# Substitutions in a minibinder against a Microlunatus pyridoxamine 5'-phosphate oxidase family protein

The binder covered a stretch of β-strands and neighbouring loops on the target, a pyridoxamine 5'-phosphate oxidase family protein from Microlunatus. This surface mixed hydrophobic side chains with polar and charged groups. All structures and binding changes described here were computed, and none was measured.

Target sequence: MDEHAAGPAGDRAETGDNRAETGEISVLTPDECWQFVDAATIGRVGFVADDAVQIIPVNYLVADGILIRTLPDGVIAAQAGQPVAFHVDYHDASGIGWSVLMHGPLLEVDAIELDRIDNPGRVLPWAGGRRDRFLRLQPTDITGRRVHRIRNT

Starting binder, 65 residues: MITLKELIEEFKKESDPEELKKLSDQELFDEFLNYGQGQGHGDFFNSEDFNAEEDYEKVIKEIRK

Backbone model:
Amino acid sequence: MDEHAAGPAGDRAETGDNRAETGEISVLTPDECWQFVDAATIGRVGFVADDAVQIIPVNYLVADGILIRTLPDGVIAAQAGQPVAFHVDYHDASGIGWSVLMHGPLLEVDAIELDRIDNPGRVLPWAGGRRDRFLRLQPTDITGRRVHRIRNT
Amino acid sequence: MITLKELIEEFKKESDPEELKKLSDQELFDEFLNYGQGQGHGDFFNSEDFNAEEDYEKVIKEIRK
């Protein structure tokens, strides 16, 4: 995809077969979604609280679902046991990237799993301090799309 | 390893302030993250020195100063 040429939808018509693939090419398979999500480290948790939708950034990693590093008494921790949305995206300097959305319950991480996260022998460069709390999003669905962020003309 | 303060200053120096004013706070935070990752600072964002939930408001406030 030529992310800087013209910038409008015309790029799809110029770069290849446009009719049969246009809608389906933009949609990611679940495997592509997980590959992209695994390559990123910060996403957003969405939920309803105080009669409004809340969208809160968090650090995460992919480990049997989404392992979220959060604050022990924060607004995300208050959603433990509840269904949430989780969204992550990326775009490069040209505006080309991807967007992935999941839904599922936030689950407690048991003590054995938490110990493995803090264990110096684990191959996880990402580790929270003692004041962090960990929750696991168990996705019940995952969808994603390739995105093209172009400034409005 | 870069510090949060240094990364924020680097981002502001390399950004057009008029374009940043057009962004919502969430969009601005995304641009900051994308900038830092593109400059090779992904290890900082994974470190104990950064917590997106805790640091979000501070990052936005400092960028908009």

Each round made substitutions in the binder, starting from the best design so far, and was compared with that design.

Round 1. Incorporating p.Phe45Gln, p.Ala52Thr and p.Tyr56Phe was predicted to reduce affinity sharply. Binder Phe45 and Ala52 had both packed on target Ile42 and made backbone hydrogen bonds to target Asn59, with Ala52 also touching target Pro57 and Val58. Binder Tyr56 had rested on target Pro57. The variant could not be placed reliably, perhaps because polar glutamine and branched threonine suited this hydrophobic patch poorly. The starting design was kept.

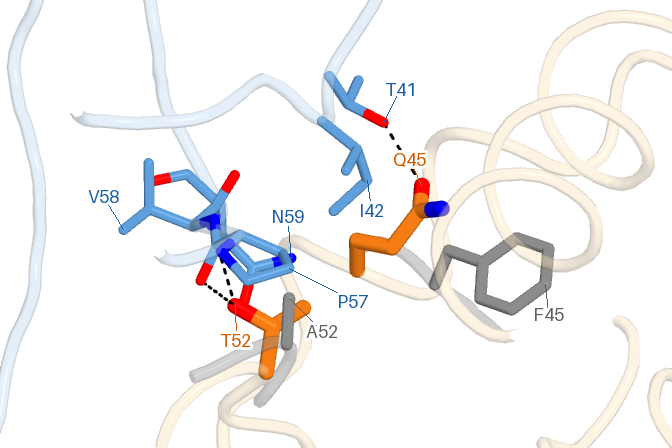
Substitutions p.Ala52Thr and p.Phe45Gln near target Ile42, Pro57, Val58 and Asn59, with old side chains in gray, new ones in orange and target residues in blue, as in all close-ups. Only one of the repeated predictions is pictured each time, with dashes for its possible hydrogen bonds; only those that persist from model to model count as bonds in the text.

Round 2. When p.Leu33Ile, p.Gln37Ile and p.Tyr56Phe were introduced, the modelled complex was about as tight as before. In the third helix, binder Ile33 packed on target Ile42 as leucine had, while position 37 lost only glancing contact with target Thr41 and Tyr90. Binder Phe56 still lay on target Pro57, suggesting that the hydroxyl was dispensable. Binder Gln26 lost its side-chain hydrogen bond to target Arg44. The substitutions were not retained.

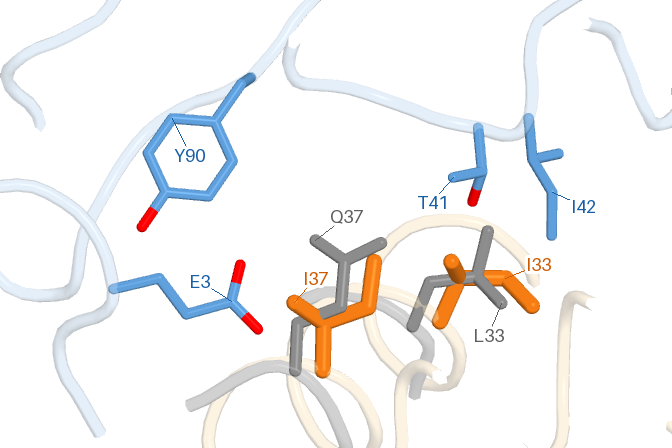
Substitutions p.Leu33Ile and p.Gln37Ile with target Thr41, Ile42 and Tyr90.

Round 3. The predicted consequence of p.Phe29Glu and p.Ala52Leu was greatly weakened binding. No dependable pose emerged. Glutamate put a charge where binder Phe29 had covered target Pro57, and leucine added bulk where alanine had fitted against target Ile42, Pro57 and Val58. Either could have disrupted the packing, and both were discarded.

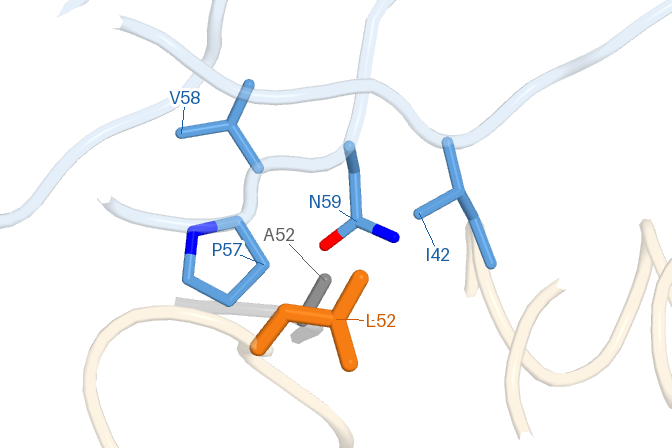
Substitution p.Ala52Leu with target Ile42, Pro57, Val58 and Asn59.

Round 4. Together, p.Gln37Tyr, p.Glu48Arg and p.Asn51Phe left the binder's predicted hold far looser than that of the best design so far. The original residues had only brushed the target: Gln37 at target Thr41 and Tyr90, and loop residues Glu48 and Asn51 near target Gly128 and Arg69, respectively. Such light contacts did not explain why the pose became uncertain, although all three replacements were larger. The starting design remained the reference.

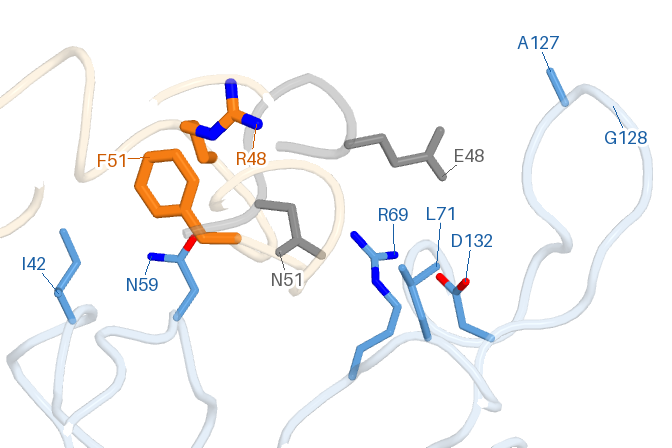
Substitutions p.Asn51Phe and p.Glu48Arg with target Asn59, Arg69, Leu71, Gly128 and Asp132.

Round 5. Incorporating p.Glu19Tyr, p.Leu33Arg and p.Glu48Met was predicted to boost affinity. Binder Arg33 kept the packing on target Ile42 and added a salt bridge to target Asp89 and hydrogen bonds to both residues' backbones, despite lying near the positive target Arg44. Binder Met48 packed on target Arg69 and Asp132, and the previously unengaged position 19 reached target Thr153. Elsewhere, binder Gln37 and Phe45 engaged target Thr41, while binder Gln26 lost hydrogen bonds and Phe29 left target Pro57. The gain could not be assigned to one substitution, and all three were carried forward.

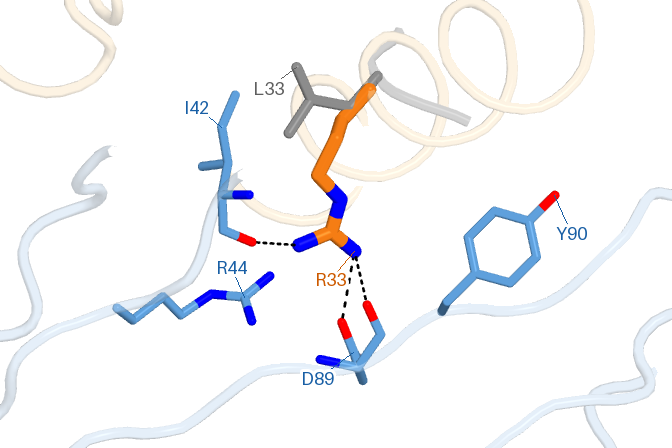
Substitution p.Leu33Arg with target Ile42, Arg44, Asp89 and Tyr90.

Round 6. When p.Glu31Arg and p.Tyr56Phe were introduced, the modelled complex was much weaker. Binder Glu31 had formed a hydrogen bond to target His91 and a salt bridge to target Arg151, whereas arginine made no lasting contact. Binder Phe56 stayed on target Pro57 and had been tolerated in round 2, making the charge reversal the likelier cause. The round 5 design was kept.

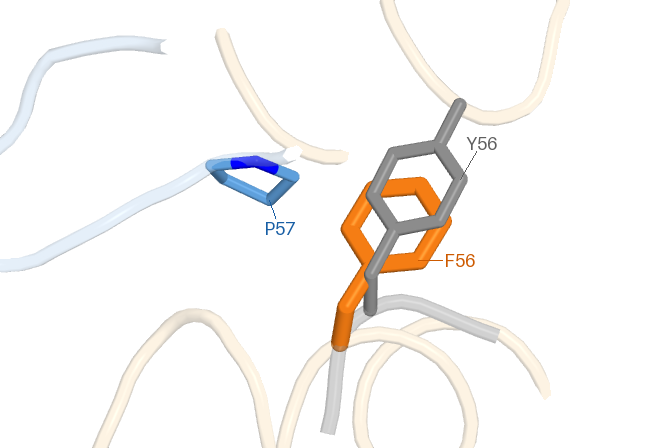
Substitution p.Tyr56Phe with target Pro57.

Round 7. The predicted consequence of p.Phe45Tyr and p.Phe50Leu was a large loss of binding. Both binder phenylalanines had packed on target Ile42, with their backbones hydrogen-bonded to target Asn59 and Arg69, respectively. The variant had no credible pose. An added hydroxyl may have been hard to accommodate, or leucine may have filled the space less well than a ring. Neither was retained.

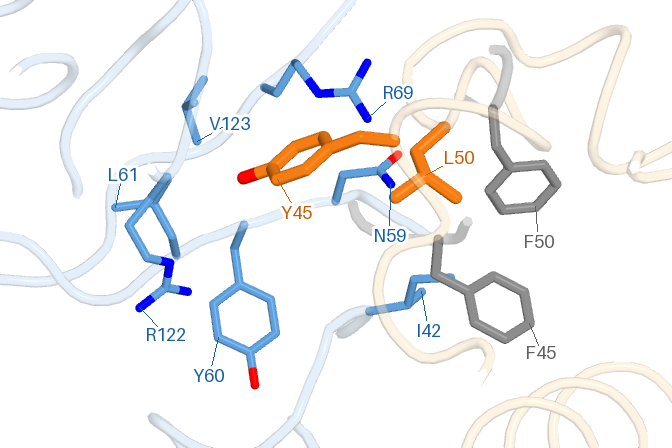
Substitutions p.Phe45Tyr and p.Phe50Leu, overlaid on the earlier design's pose, with target Ile42, Asn59, Tyr60 and Arg69.

Round 8. The combination of p.Arg33Lys, p.Asn51Thr and p.Glu53Ala left the predicted hold much looser, with no reliable placement. Binder Glu53 had packed on target Ile56, Leu71 and Ile76 and hydrogen-bonded to target Thr70 and the Leu71 backbone, a reach that alanine could not match. The hydrogen bond from binder Asn51 to target Asp132 and the polar network of binder Arg33 were also at stake, so the cause remained unresolved. The set was dropped.

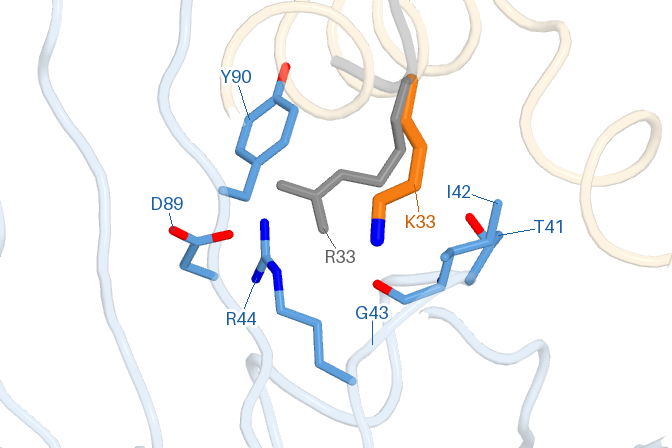
Substitution p.Arg33Lys, overlaid on the earlier design's pose, with target Ile42, Arg44, Asp89 and Tyr90.

Round 9. Incorporating p.Leu23Pro, p.Arg33Glu and p.Phe45Tyr was predicted to reduce affinity greatly, and the pose was again uncertain. Binder Glu33 would have set a negative charge beside target Asp89, formerly arginine's salt-bridge partner, and Tyr45 again altered the ring on target Thr41 and Ile42. Binder Leu23 had no persistent target contact, though proline could have reshaped its loop. The round 5 design stood.

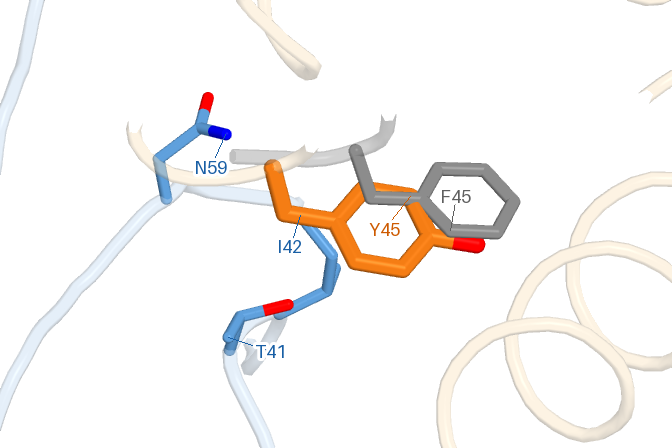
Substitution p.Phe45Tyr with target Thr41, Ile42 and Asn59.

Round 10. When p.Arg33Ile and p.Gly38Asn were introduced, the modelled complex was tighter. Binder Ile33 gave up arginine's polar bonds and its proximity to target Arg44 but still packed on target Ile42. Where glycine had only grazed target Tyr90, binder Asn38 hydrogen-bonded to it and to the target His91 backbone, and packed on target Tyr90 and Asp92. Binder Phe29 also returned to target Pro57. The new amide plausibly contributed, though it was not tested alone. Both substitutions were carried forward.

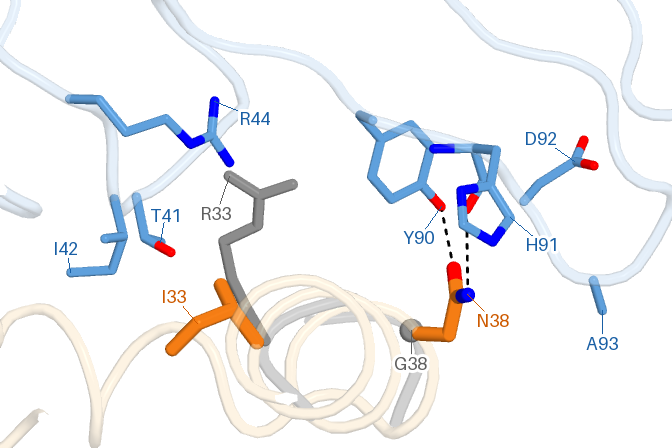
Substitutions p.Arg33Ile and p.Gly38Asn with target Ile42, Arg44, Tyr90, His91 and Asp92.

Round 11. The predicted consequence of p.Phe50Gln and p.Ala52Phe was severely weakened binding. Binder Phe50 and Ala52 had both packed on target Ile42 while their backbones bonded to target Asn59. The variant lacked a trustworthy pose, possibly because it lost a hydrophobic ring at one site and forced one into little space at the other. It was set aside.

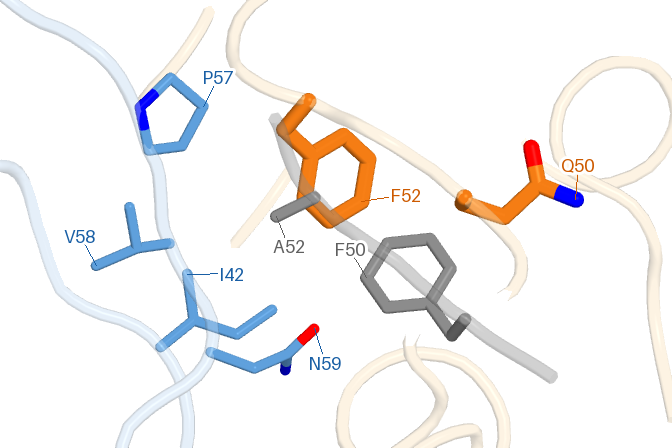
Substitutions p.Ala52Phe and p.Phe50Gln with target Ile42, Pro57, Val58 and Asn59.

Round 12. Together, p.Gly42Lys and p.Met48Pro left the predicted hold tighter than that of the best design so far. In the fourth helix, binder Gly42 had scarcely reached target Thr41, whereas lysine packed on it and hydrogen-bonded to the target Ala39 backbone. Binder Pro48 exchanged methionine's contact with target Arg69 for packing on target Gly128, and may have stiffened its loop. Both were carried forward, with their separate contributions unknown.

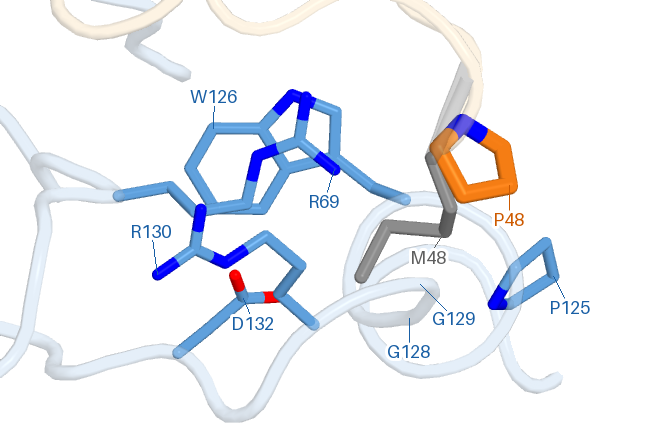
Substitution p.Met48Pro with target Arg69, Trp126, Gly128 and Asp132.

Round 13. Incorporating p.Asn38Ala, p.Pro48Glu and p.Glu57Pro was predicted to reduce affinity markedly. Binder Ala38 lost the hydrogen bonds to target Tyr90 and His91, and Glu48 left target Gly128, only skimming target Arg69. Binder position 57 had no stable contact either way, but proline may have distorted the fifth helix. Binder Phe45 also came off target Ile42. The round 12 design was kept.

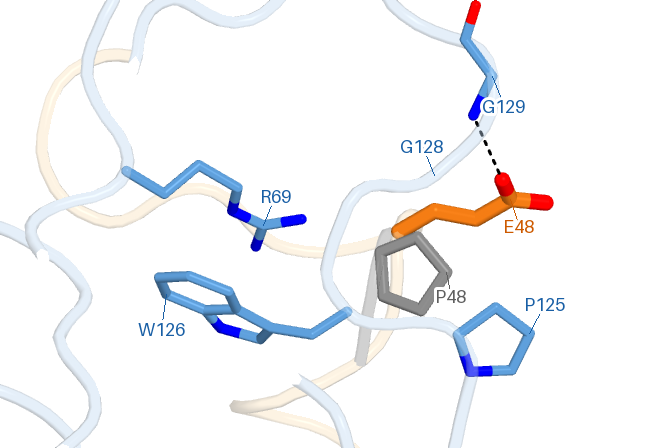
Substitution p.Pro48Glu with target Arg69, Pro125, Trp126 and Gly128.

Round 14. When p.Glu31Asn and p.Ile33Met were introduced, the modelled complex was far weaker. Binder Met33 still packed on target Ile42, and Asn31 lost only a faint contact with target His91, so local contacts explained little. However, binder Gln37 and Phe45 both lost their contacts with target Thr41, suggesting a wider shift in fit. Neither substitution was retained.

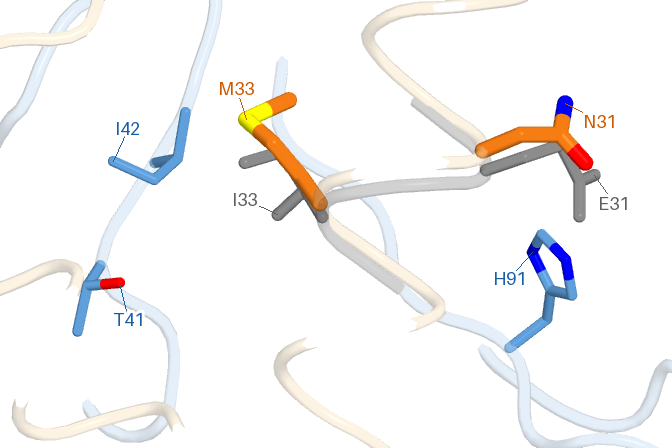
Substitutions p.Ile33Met and p.Glu31Asn with target Thr41, Ile42 and His91.

Round 15. The predicted consequence of p.Asp30Asn, p.Lys42Ala and p.Phe45Met was weakened binding. Binder Asn30 replaced a salt bridge to target Arg44 with hydrogen bonds to target Arg44 and Asp89. Binder Ala42 no longer reached target Ala39 or Thr41, and Met45 kept target Ile42 and Asn59 but lost Thr41. Binder Gln37 also lost a hydrogen bond to that threonine, so thinner coverage there probably contributed. The round 12 design stood.

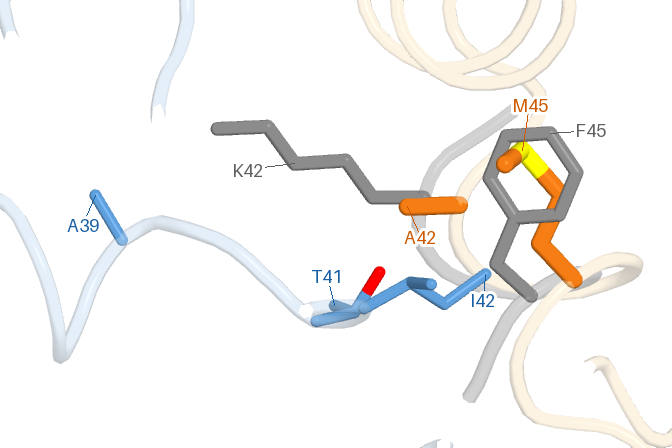
Substitutions p.Phe45Met and p.Lys42Ala with target Ala39, Thr41 and Ile42.

Round 16. The pair p.Asn38Gln and p.Ala52Asp left the predicted hold far looser, without a dependable pose. Glutamine lengthened the binder side chain that had bonded to target Tyr90 and His91, while aspartate would have placed a charge against target Ile42, Pro57 and Val58. The latter seemed the greater liability, since burying a charge is costly. Both were discarded.

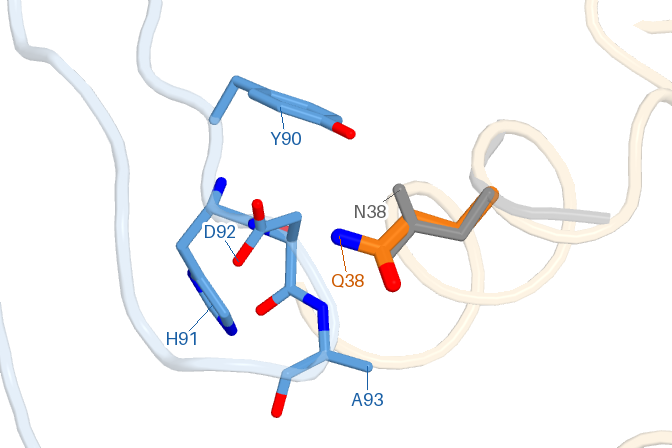
Substitution p.Asn38Gln, overlaid on the earlier design's pose, with target Tyr90, His91 and Asp92.

Round 17. Incorporating p.Ala52Tyr and p.Glu54Tyr was predicted to reduce affinity steeply. Binder Glu54 had packed on target Leu71 and formed a salt bridge with target Arg130, which neutral tyrosine could not reproduce. Tyrosine was also probably too large for the site of binder Ala52. The variant could not be positioned with confidence and was dropped.

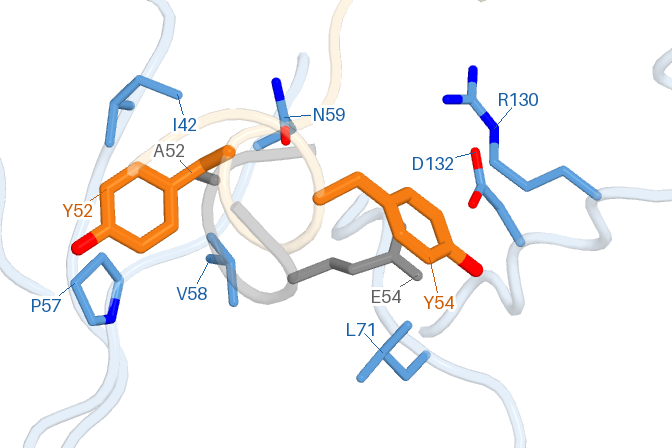
Substitutions p.Ala52Tyr and p.Glu54Tyr with target Ile42, Pro57, Val58, Leu71 and Arg130.

The best design overall came from round 12 and differed from the start by p.Glu19Tyr, p.Leu33Ile, p.Gly38Asn, p.Gly42Lys and p.Glu48Pro. It was predicted to bind far better than the starting design, with a confidently modelled interface, although binder Tyr19 was no longer among its contacts.

Final binder: MITLKELIEEFKKESDPEYLKKLSDQELFDEFINYGQNQGHKDFFNSPDFNAEEDYEKVIKEIRK

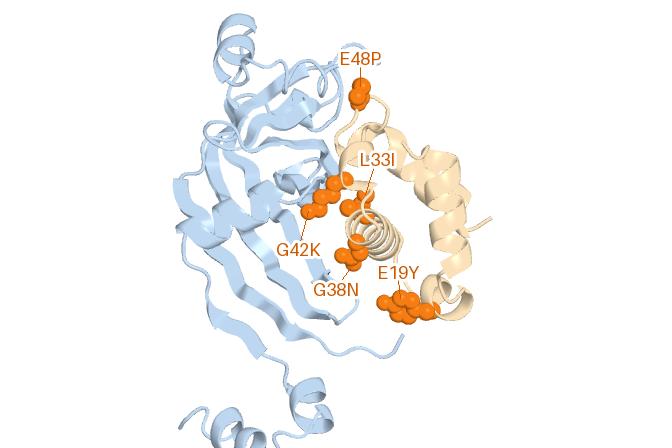
The whole final complex, with the target in pale blue, the binder in pale orange and side chains that differ from the start as orange spheres.

Overall, the predictions favored hydrophobic cover over target Ile42 and Pro57: isoleucine at binder position 33, aromatic rings at 29, 45, 50 and 56, and alanine at 52. Backbone hydrogen bonds to target Pro57, Asn59 and Arg69 accompanied this packing. Around it, they favored binder Gln37 and Lys42 at target Thr41, Asn34 and Asn38 at target Tyr90 and His91, and Pro48 at target Gly128. Binder Glu53 reached target Thr70 and Leu71, while Asp30 and Glu54 paired with target Arg44 and Arg130.

The predictions disfavored designs with a larger residue at binder position 52, a replacement for Phe45, Phe50 or Glu31, or reduced contact with target Thr41. Because every round combined substitutions, these preferences remained inferences about individual positions.